A glutamate held between two binder arginines stands out in this site, with other acidic side chains, a leucine and a histidine-bearing loop completing much of the surface. The target is a Bacteroidota Na+-translocating membrane potential-generating system MpsC domain-containing protein, or possibly one domain of it.

Target sequence: MRIEMKLEDIIKAIRRNSLATLLGDQYIELDFDKIIIFAEHSVSTDTEYRFFKSKRGMGELLKEDNISYERLCSLKELSRLIDLFLAKYDKKTDDVLVIEIIDHLDNNKI

Starting minibinder, 89 residues: MFEGPEGRRVRRIYEKAIRILDRVADEADPEELEPYKDALEQRAEFVVRKAPGDAEKAERLFRRAAGRNVRRFFRQLGRDAEEALEEER

Structure prediction before any mutation:
Amino acid sequence: MRIEMKLEDIIKAIRRNSLATLLGDQYIELDFDKIIIFAEHSVSTDTEYRFFKSKRGMGELLKEDNISYERLCSLKELSRLIDLFLAKYDKKTDDVLVIEIIDHLDNNKI
Amino acid sequence: MFEGPEGRRVRRIYEKAIRILDRVADEADPEELEPYKDALEQRAEFVVRKAPGDAEKAERLFRRAAGRNVRRFFRQLGRDAEEALEEER
Repeated sequence: MRIEMKLEDIIKAIRRNSLATLLGDQYIELDFDKIIIFAEHSVSTDTEYRFFKSKRGMGELLKEDNISYERLCSLKELSRLIDLFLAKYDKKTDDVLVIEIIDHLDNNKI
Repeated sequence: MFEGPEGRRVRRIYEKAIRILDRVADEADPEELEPYKDALEQRAEFVVRKAPGDAEKAERLFRRAAGRNVRRFFRQLGRDAEEALEEER
């Protein structure tokens, strides 16, 4: 999937159940159970993220068109983490969630 | 490639990360190691471009990214990277 997105915008779309608006025509091709989110170059708050279809043997790194991508997590796991962090406190902004989720993944050996 | 104050700080971390990866290189096929070295290089270039005029920011961003890169490779080998990362501090 070739749409590049900020992680904050992906989180916003998940929270608002608006992935269809974010992805447009590419939403029709989305298989939620098989989507892995990768960061362009490196996982950080400032990078662009892409959705890739899960493949057997897909690891922590992916190279496409001479660009290195670093695995963040599956779309399903991101949705779970959003719910987890929101259950603790009702009011978290999307930019805070980005930081907390990345920190959580770093601390749990991503 | 590593030009200016940003590049110089990032280069130091890059060289340390390469040394750590090379310590365990004979435990992996070249096909397993080369993607990690390539990713490390691309991340170094990316970080330098993202922090023009802010060498301290470039250093912080790349130290985190390089550490993650090394940890992922060691985990692929079934090893813990923390001792090696601490030694190269």

That glutamate is the target's Glu70, and the arginines are Arg68 and Arg72 on binder helix 3. Binder helix 2 meets the target's His41, Leu61 and Lys63. All structures and binding outcomes here are computed predictions, not measurements. Each round mutates the template, meaning the best binder so far.

## Round 1: Ala65

What does A65G do in helix 3? It is predicted to weaken binding. The alanine only grazes target Ser42, yet with glycine the binder cannot be placed reliably. Glycine's flexibility may destabilize the helix.

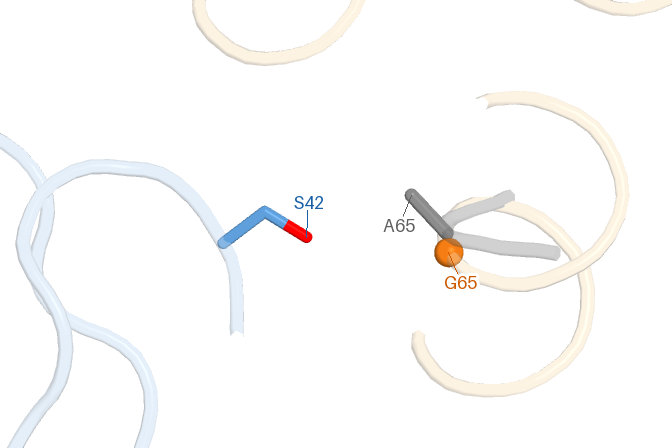
A65G beside target Ser42, with the old side chain gray, the new one orange and the target blue. Only one of the repeated predictions is pictured each time, with dashes for its possible hydrogen bonds; the text follows the consensus of the predictions, so the two can differ.

## Round 2: Ala51

How does A51Y fare in a binder loop? It comes out far ahead in the prediction and becomes the template. Alanine has no lasting contact, whereas tyrosine rests against target Asp46 and hydrogen bonds to it, so added reach probably helps. Helix 2 contacts also rearrange, with binder Arg43 gaining a hydrogen bond to target Ser44.

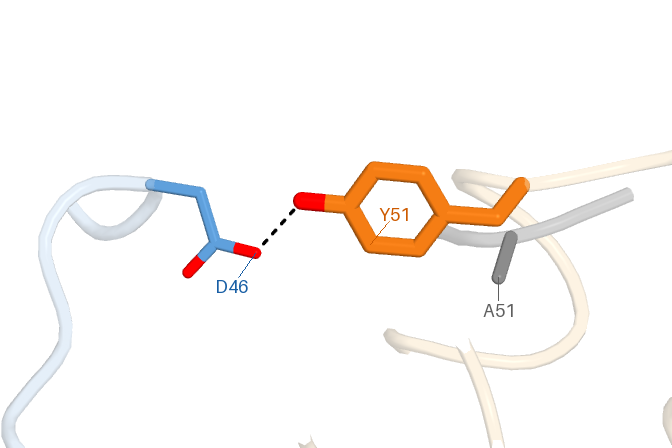
A51Y with target Asp46.

## Round 3: Pro35

What follows from P35L in helix 2? Predicted binding is improved, and the mutation is kept. Proline merely brushes the target, while leucine nestles against its Leu61, Leu62 and Lys63. A larger nonpolar side chain seems to suit this patch.

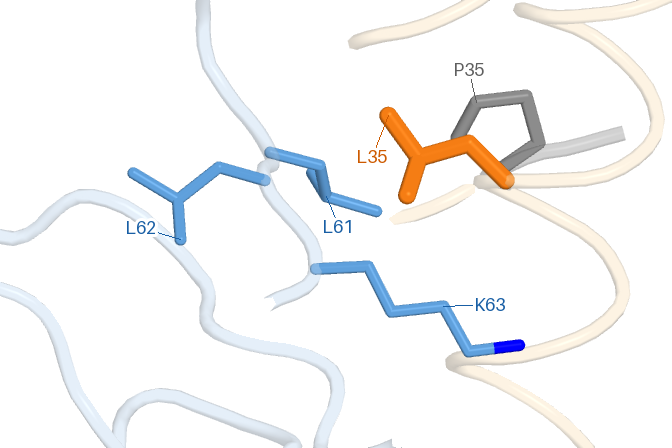
P35L with target Leu61, Leu62 and Lys63.

## Round 4: Ala39

What about A39I, one helical turn along? It is predicted to impair binding severely. Alanine lies in light contact with target His41, Leu61 and Ser68, and the isoleucine variant has no dependable placement. There may be too little room for a branched side chain.

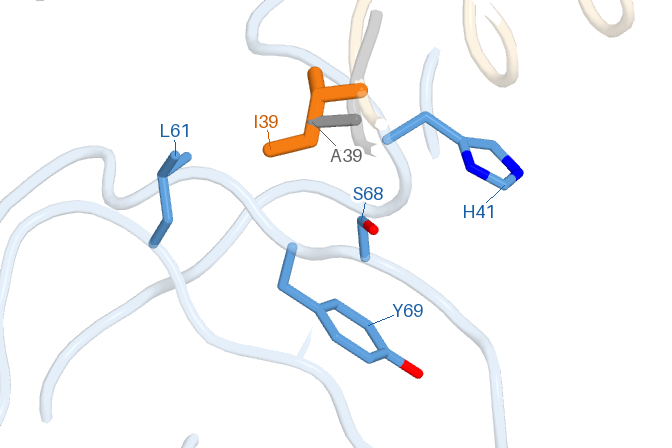
A39I with target His41, Leu61, Ser68 and Tyr69.

## Round 5: Arg68

How does the charge reversal R68E affect helix 3? The design falls far behind in the prediction. Arginine forms salt bridges with target Glu70 and Asp106 and hydrogen bonds to target Ser42 and the Val43 backbone. Glutamate leaves the complex uncertain, probably because those acids repel it.

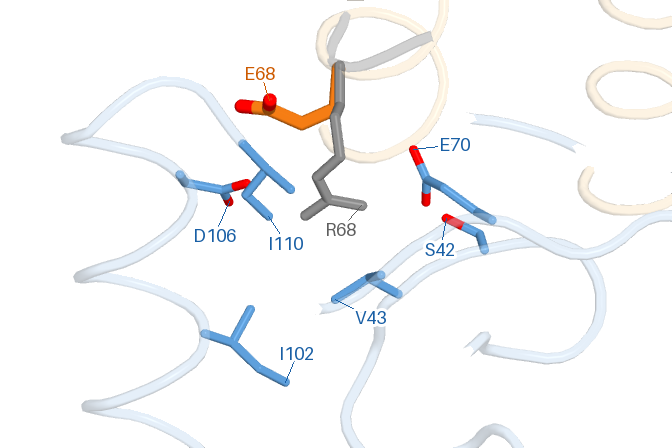
R68E laid onto the earlier design's pose, with target Ser42, Val43, Glu70 and Asp106.

## Round 6: Asp38 and Arg68

What happens when D38N in helix 2 accompanies R68K? Predicted binding is greatly reduced. Asparagine gives up aspartate's salt bridge to target Lys63. Lysine keeps the bridges to target Glu70 and Asp106 but loses arginine's hold on target Ser42 and Val43. Either mutation, or both, could be responsible.

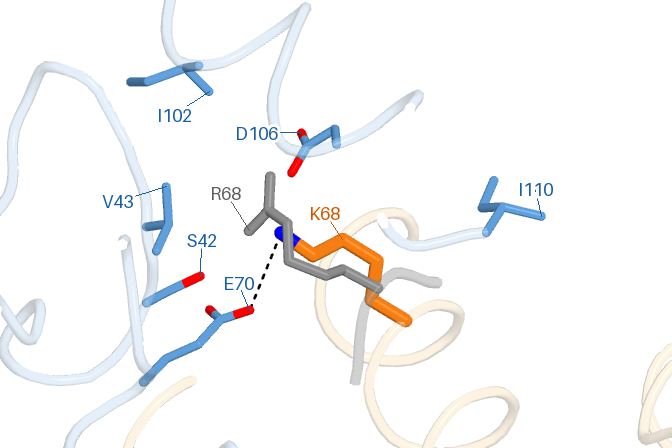
R68K with target Ser42, Val43, Glu70 and Asp106.

## Round 7: Tyr36

What is the effect of Y36E in helix 2? It is predicted to weaken binding sharply. Tyrosine lies against target Leu61, and with glutamate no clear binding arrangement emerges. A charged group is presumably a poor partner for that nonpolar surface.

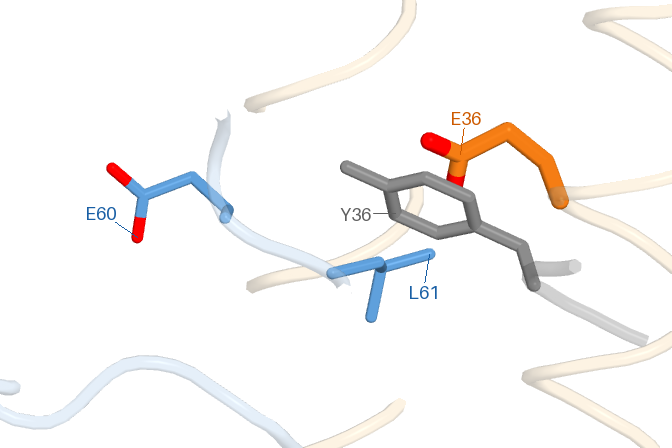
Y36E with target Glu60 and Leu61.

## Round 8: Arg72

Where does R72M in helix 3 leave the design? It comes out behind in the prediction. Methionine still leans on target Glu60 and Glu70, but arginine's salt bridges to them vanish, as does its hydrogen bond to the target's Arg71 backbone. Length alone appears insufficient here.

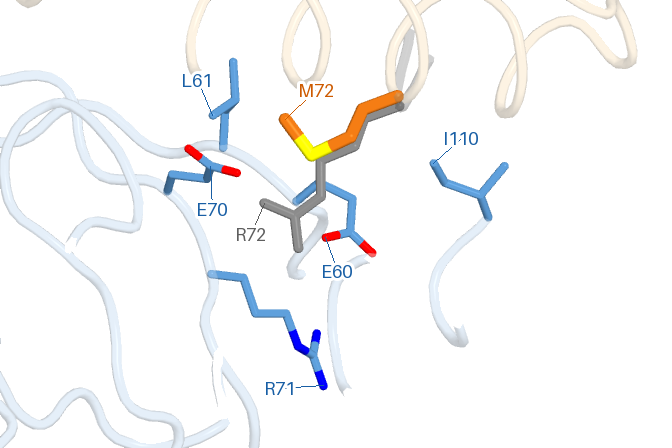
R72M with target Glu60, Glu70 and Arg71.

## Round 9: Phe46 and Gly67

How do F46E in helix 2 and G67R in helix 3 fare together? They are predicted to strengthen binding, and both enter the template. Phenylalanine sits against target His41 and Asp46, while glutamate stays against His41 and adds a hydrogen bond to it. Nearby, binder Lys50 gains a salt bridge to target Asp46 and a hydrogen bond to its backbone. Binder position 67 has no stable contact before or after, but neither mutation is tested alone, so the credit cannot be assigned.

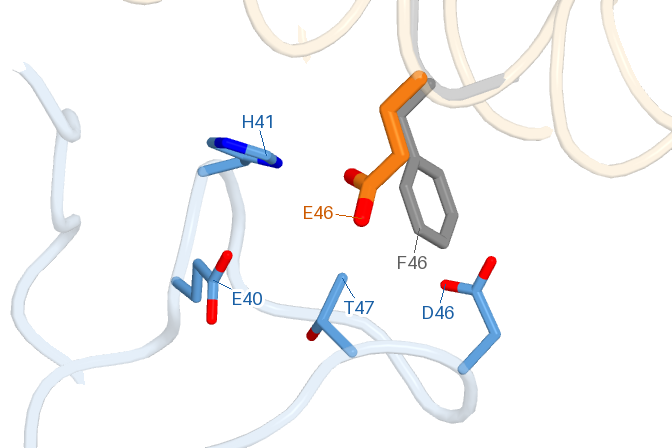
F46E with target Glu40, His41, Asp46 and Thr47.

## Round 10: Glu46 and Arg72

What comes of pairing E46S with R72E? Predicted binding drops steeply, and the binder's position becomes uncertain. Serine may be too short to reach target His41, while the new glutamate probably repels target Glu60 and Glu70, arginine's former partners. The two effects cannot be separated.

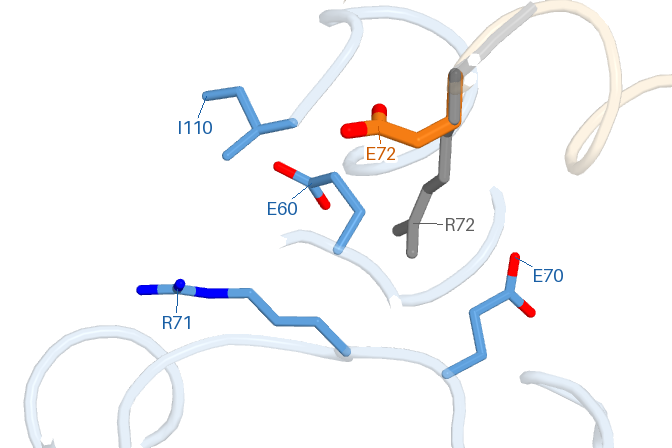
R72E laid onto the earlier design's pose, with target Glu60, Glu70 and Arg71.

## Round 11: Gln42 and Lys50

What do Q42E and K50T do in helix 2? Together they are predicted to impair binding greatly. Glutamine hydrogen bonds to the backbone of target Asn66 and Ser68 and fits against target His41 and Ile67, whereas glutamate bonds only to Ser68. Threonine loses lysine's grip on target Asp46. Either loss could matter.

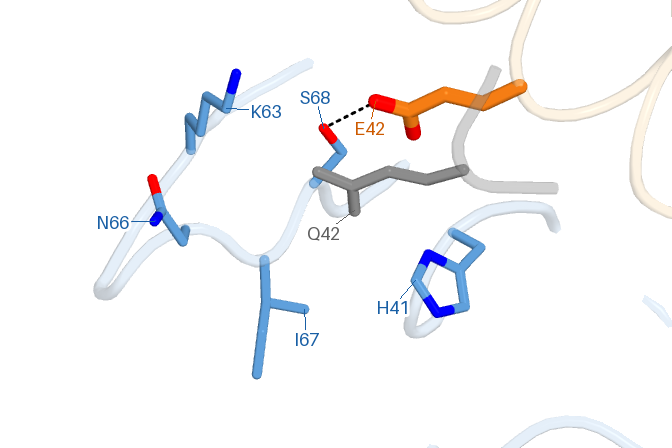
Q42E with target His41, Asn66, Ile67 and Ser68.

## Round 12: Arg75

How does R75M in helix 3 compare? Predicted binding is essentially unchanged, so the template stays. Arginine's hydrogen bond to the backbone of target Lys109 gives way to a glancing contact, suggesting that this bond contributes little.

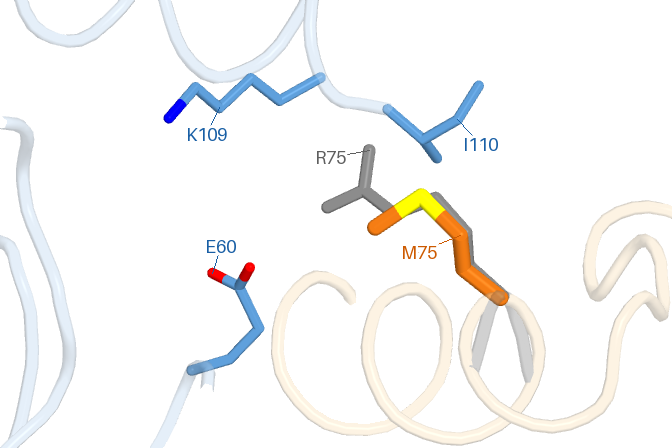
R75M with target Glu60, Lys109 and Ile110.

## Round 13: Arg49

And R49A in helix 2? It comes out about level in the prediction and is not kept. Neither side chain engages the target consistently, which probably explains the tolerance.

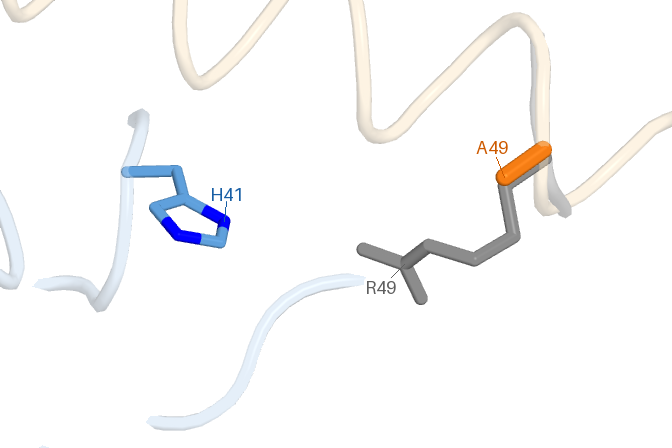
R49A with target His41.

## Round 14: Arg43

What results from R43K in helix 2? Predicted binding is reduced. Arginine spans target His41, Ser42, Ser44 and Asp46, forming a salt bridge with the last, while lysine engages only Ser42. Arginine's broad, branched tip seems better suited to this loop.

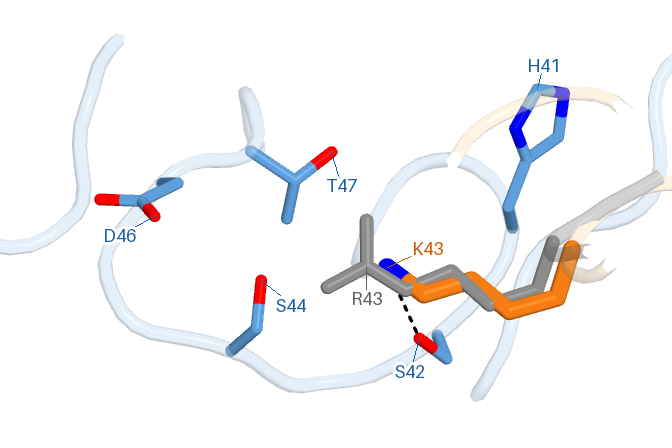
R43K with target His41, Ser42, Ser44 and Asp46.

## Round 15: Lys50

What does K50N do in the same helix? It lands far behind in the prediction. Lysine's salt bridge and backbone hydrogen bond with target Asp46 disappear, asparagine finds no steady partner, and the binder shifts. The long, positive side chain may help hold the helix in place.

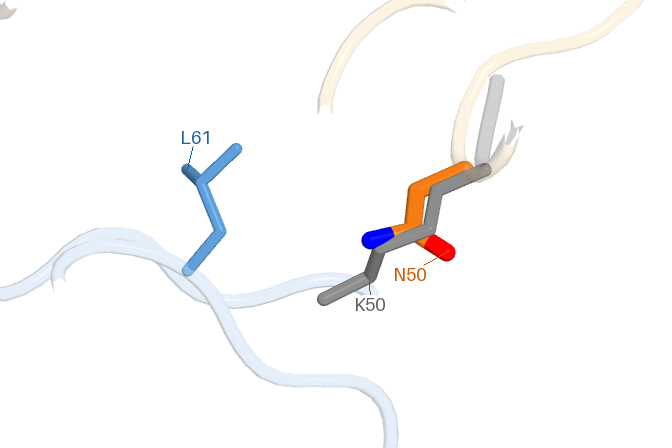
K50N, with the old binder laid onto the new pose and target Leu61 drawn.

## Round 16: Ala58

How does the design respond to A58R in helix 3? Predicted binding stays about the same, and the template keeps alanine. Neither residue makes a lasting target contact, so the added charge appears to go unused.

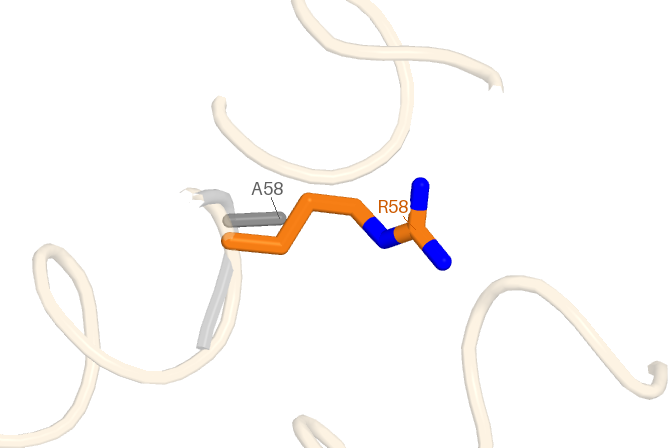
A58R, with no target residue close enough to draw.

## Round 17: Tyr51

What happens with Y51H in the binder loop? The prediction is roughly a tie, and tyrosine stays. Histidine also hydrogen bonds to target Asp46, so either polar ring seems to serve. Binder Lys50 loses its salt bridge to Asp46 here, which suggests that this bridge alone does not explain the K50N result.

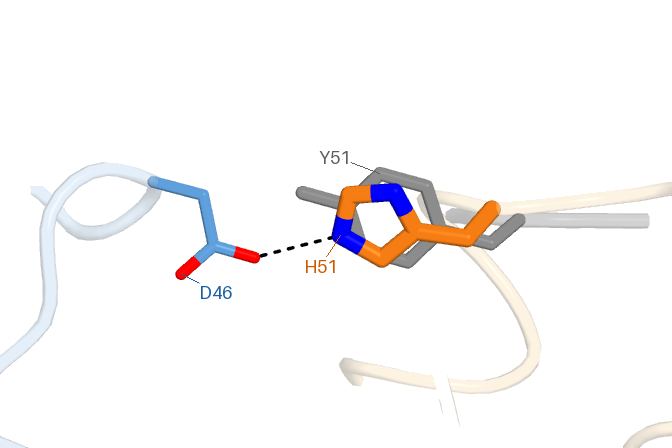
Y51H with target Asp46.

## The resulting design

The best design is the template from round 9, carrying P35L, F46E, A51Y and G67R. It comes out far ahead of the start in the prediction, with a confidently modelled interface.

Final sequence: MFEGPEGRRVRRIYEKAIRILDRVADEADPEELELYKDALEQRAEEVVRKYPGDAEKAERLFRRAARRNVRRFFRQLGRDAEEALEEER

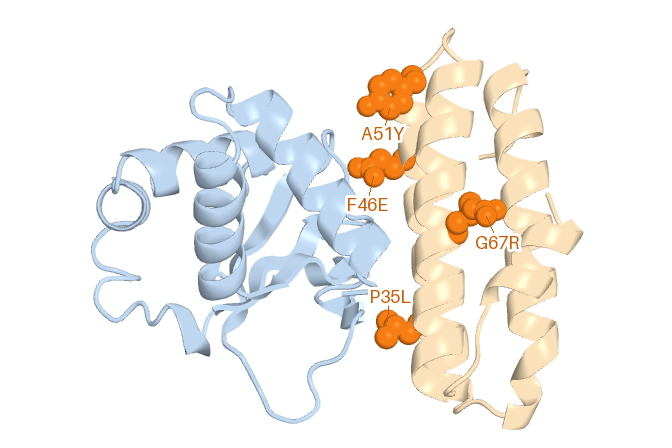
The whole final complex, with the target pale blue, the binder pale orange and side chains that differ from the start as orange spheres.

## What this target wants

On binder helix 3, the predictions favor arginines at 68 and 72, facing the target's acidic Glu60, Glu70 and Asp106. Binder Arg64 also pairs with target acids, though it is never varied.

Around target Leu61, they favor the nonpolar surfaces of binder Leu35 and Tyr36, with a small alanine at 39. Along the target loop from His41 to Asp46, they favor binder Arg43, Lys50 and a hydrogen-bonding ring at 51. Binder Asp38, Gln42 and Glu46 supply further polar contacts, but their evidence comes only from paired mutations.

Binder positions 49, 58 and 75 tolerate the substitutions tried. The predictions argue against acidic residues facing Glu70 or Leu61 of the target, and, in the binder, against bulk at 39, glycine at 65, loss of charge at 72 and shorter side chains at 43 or 50.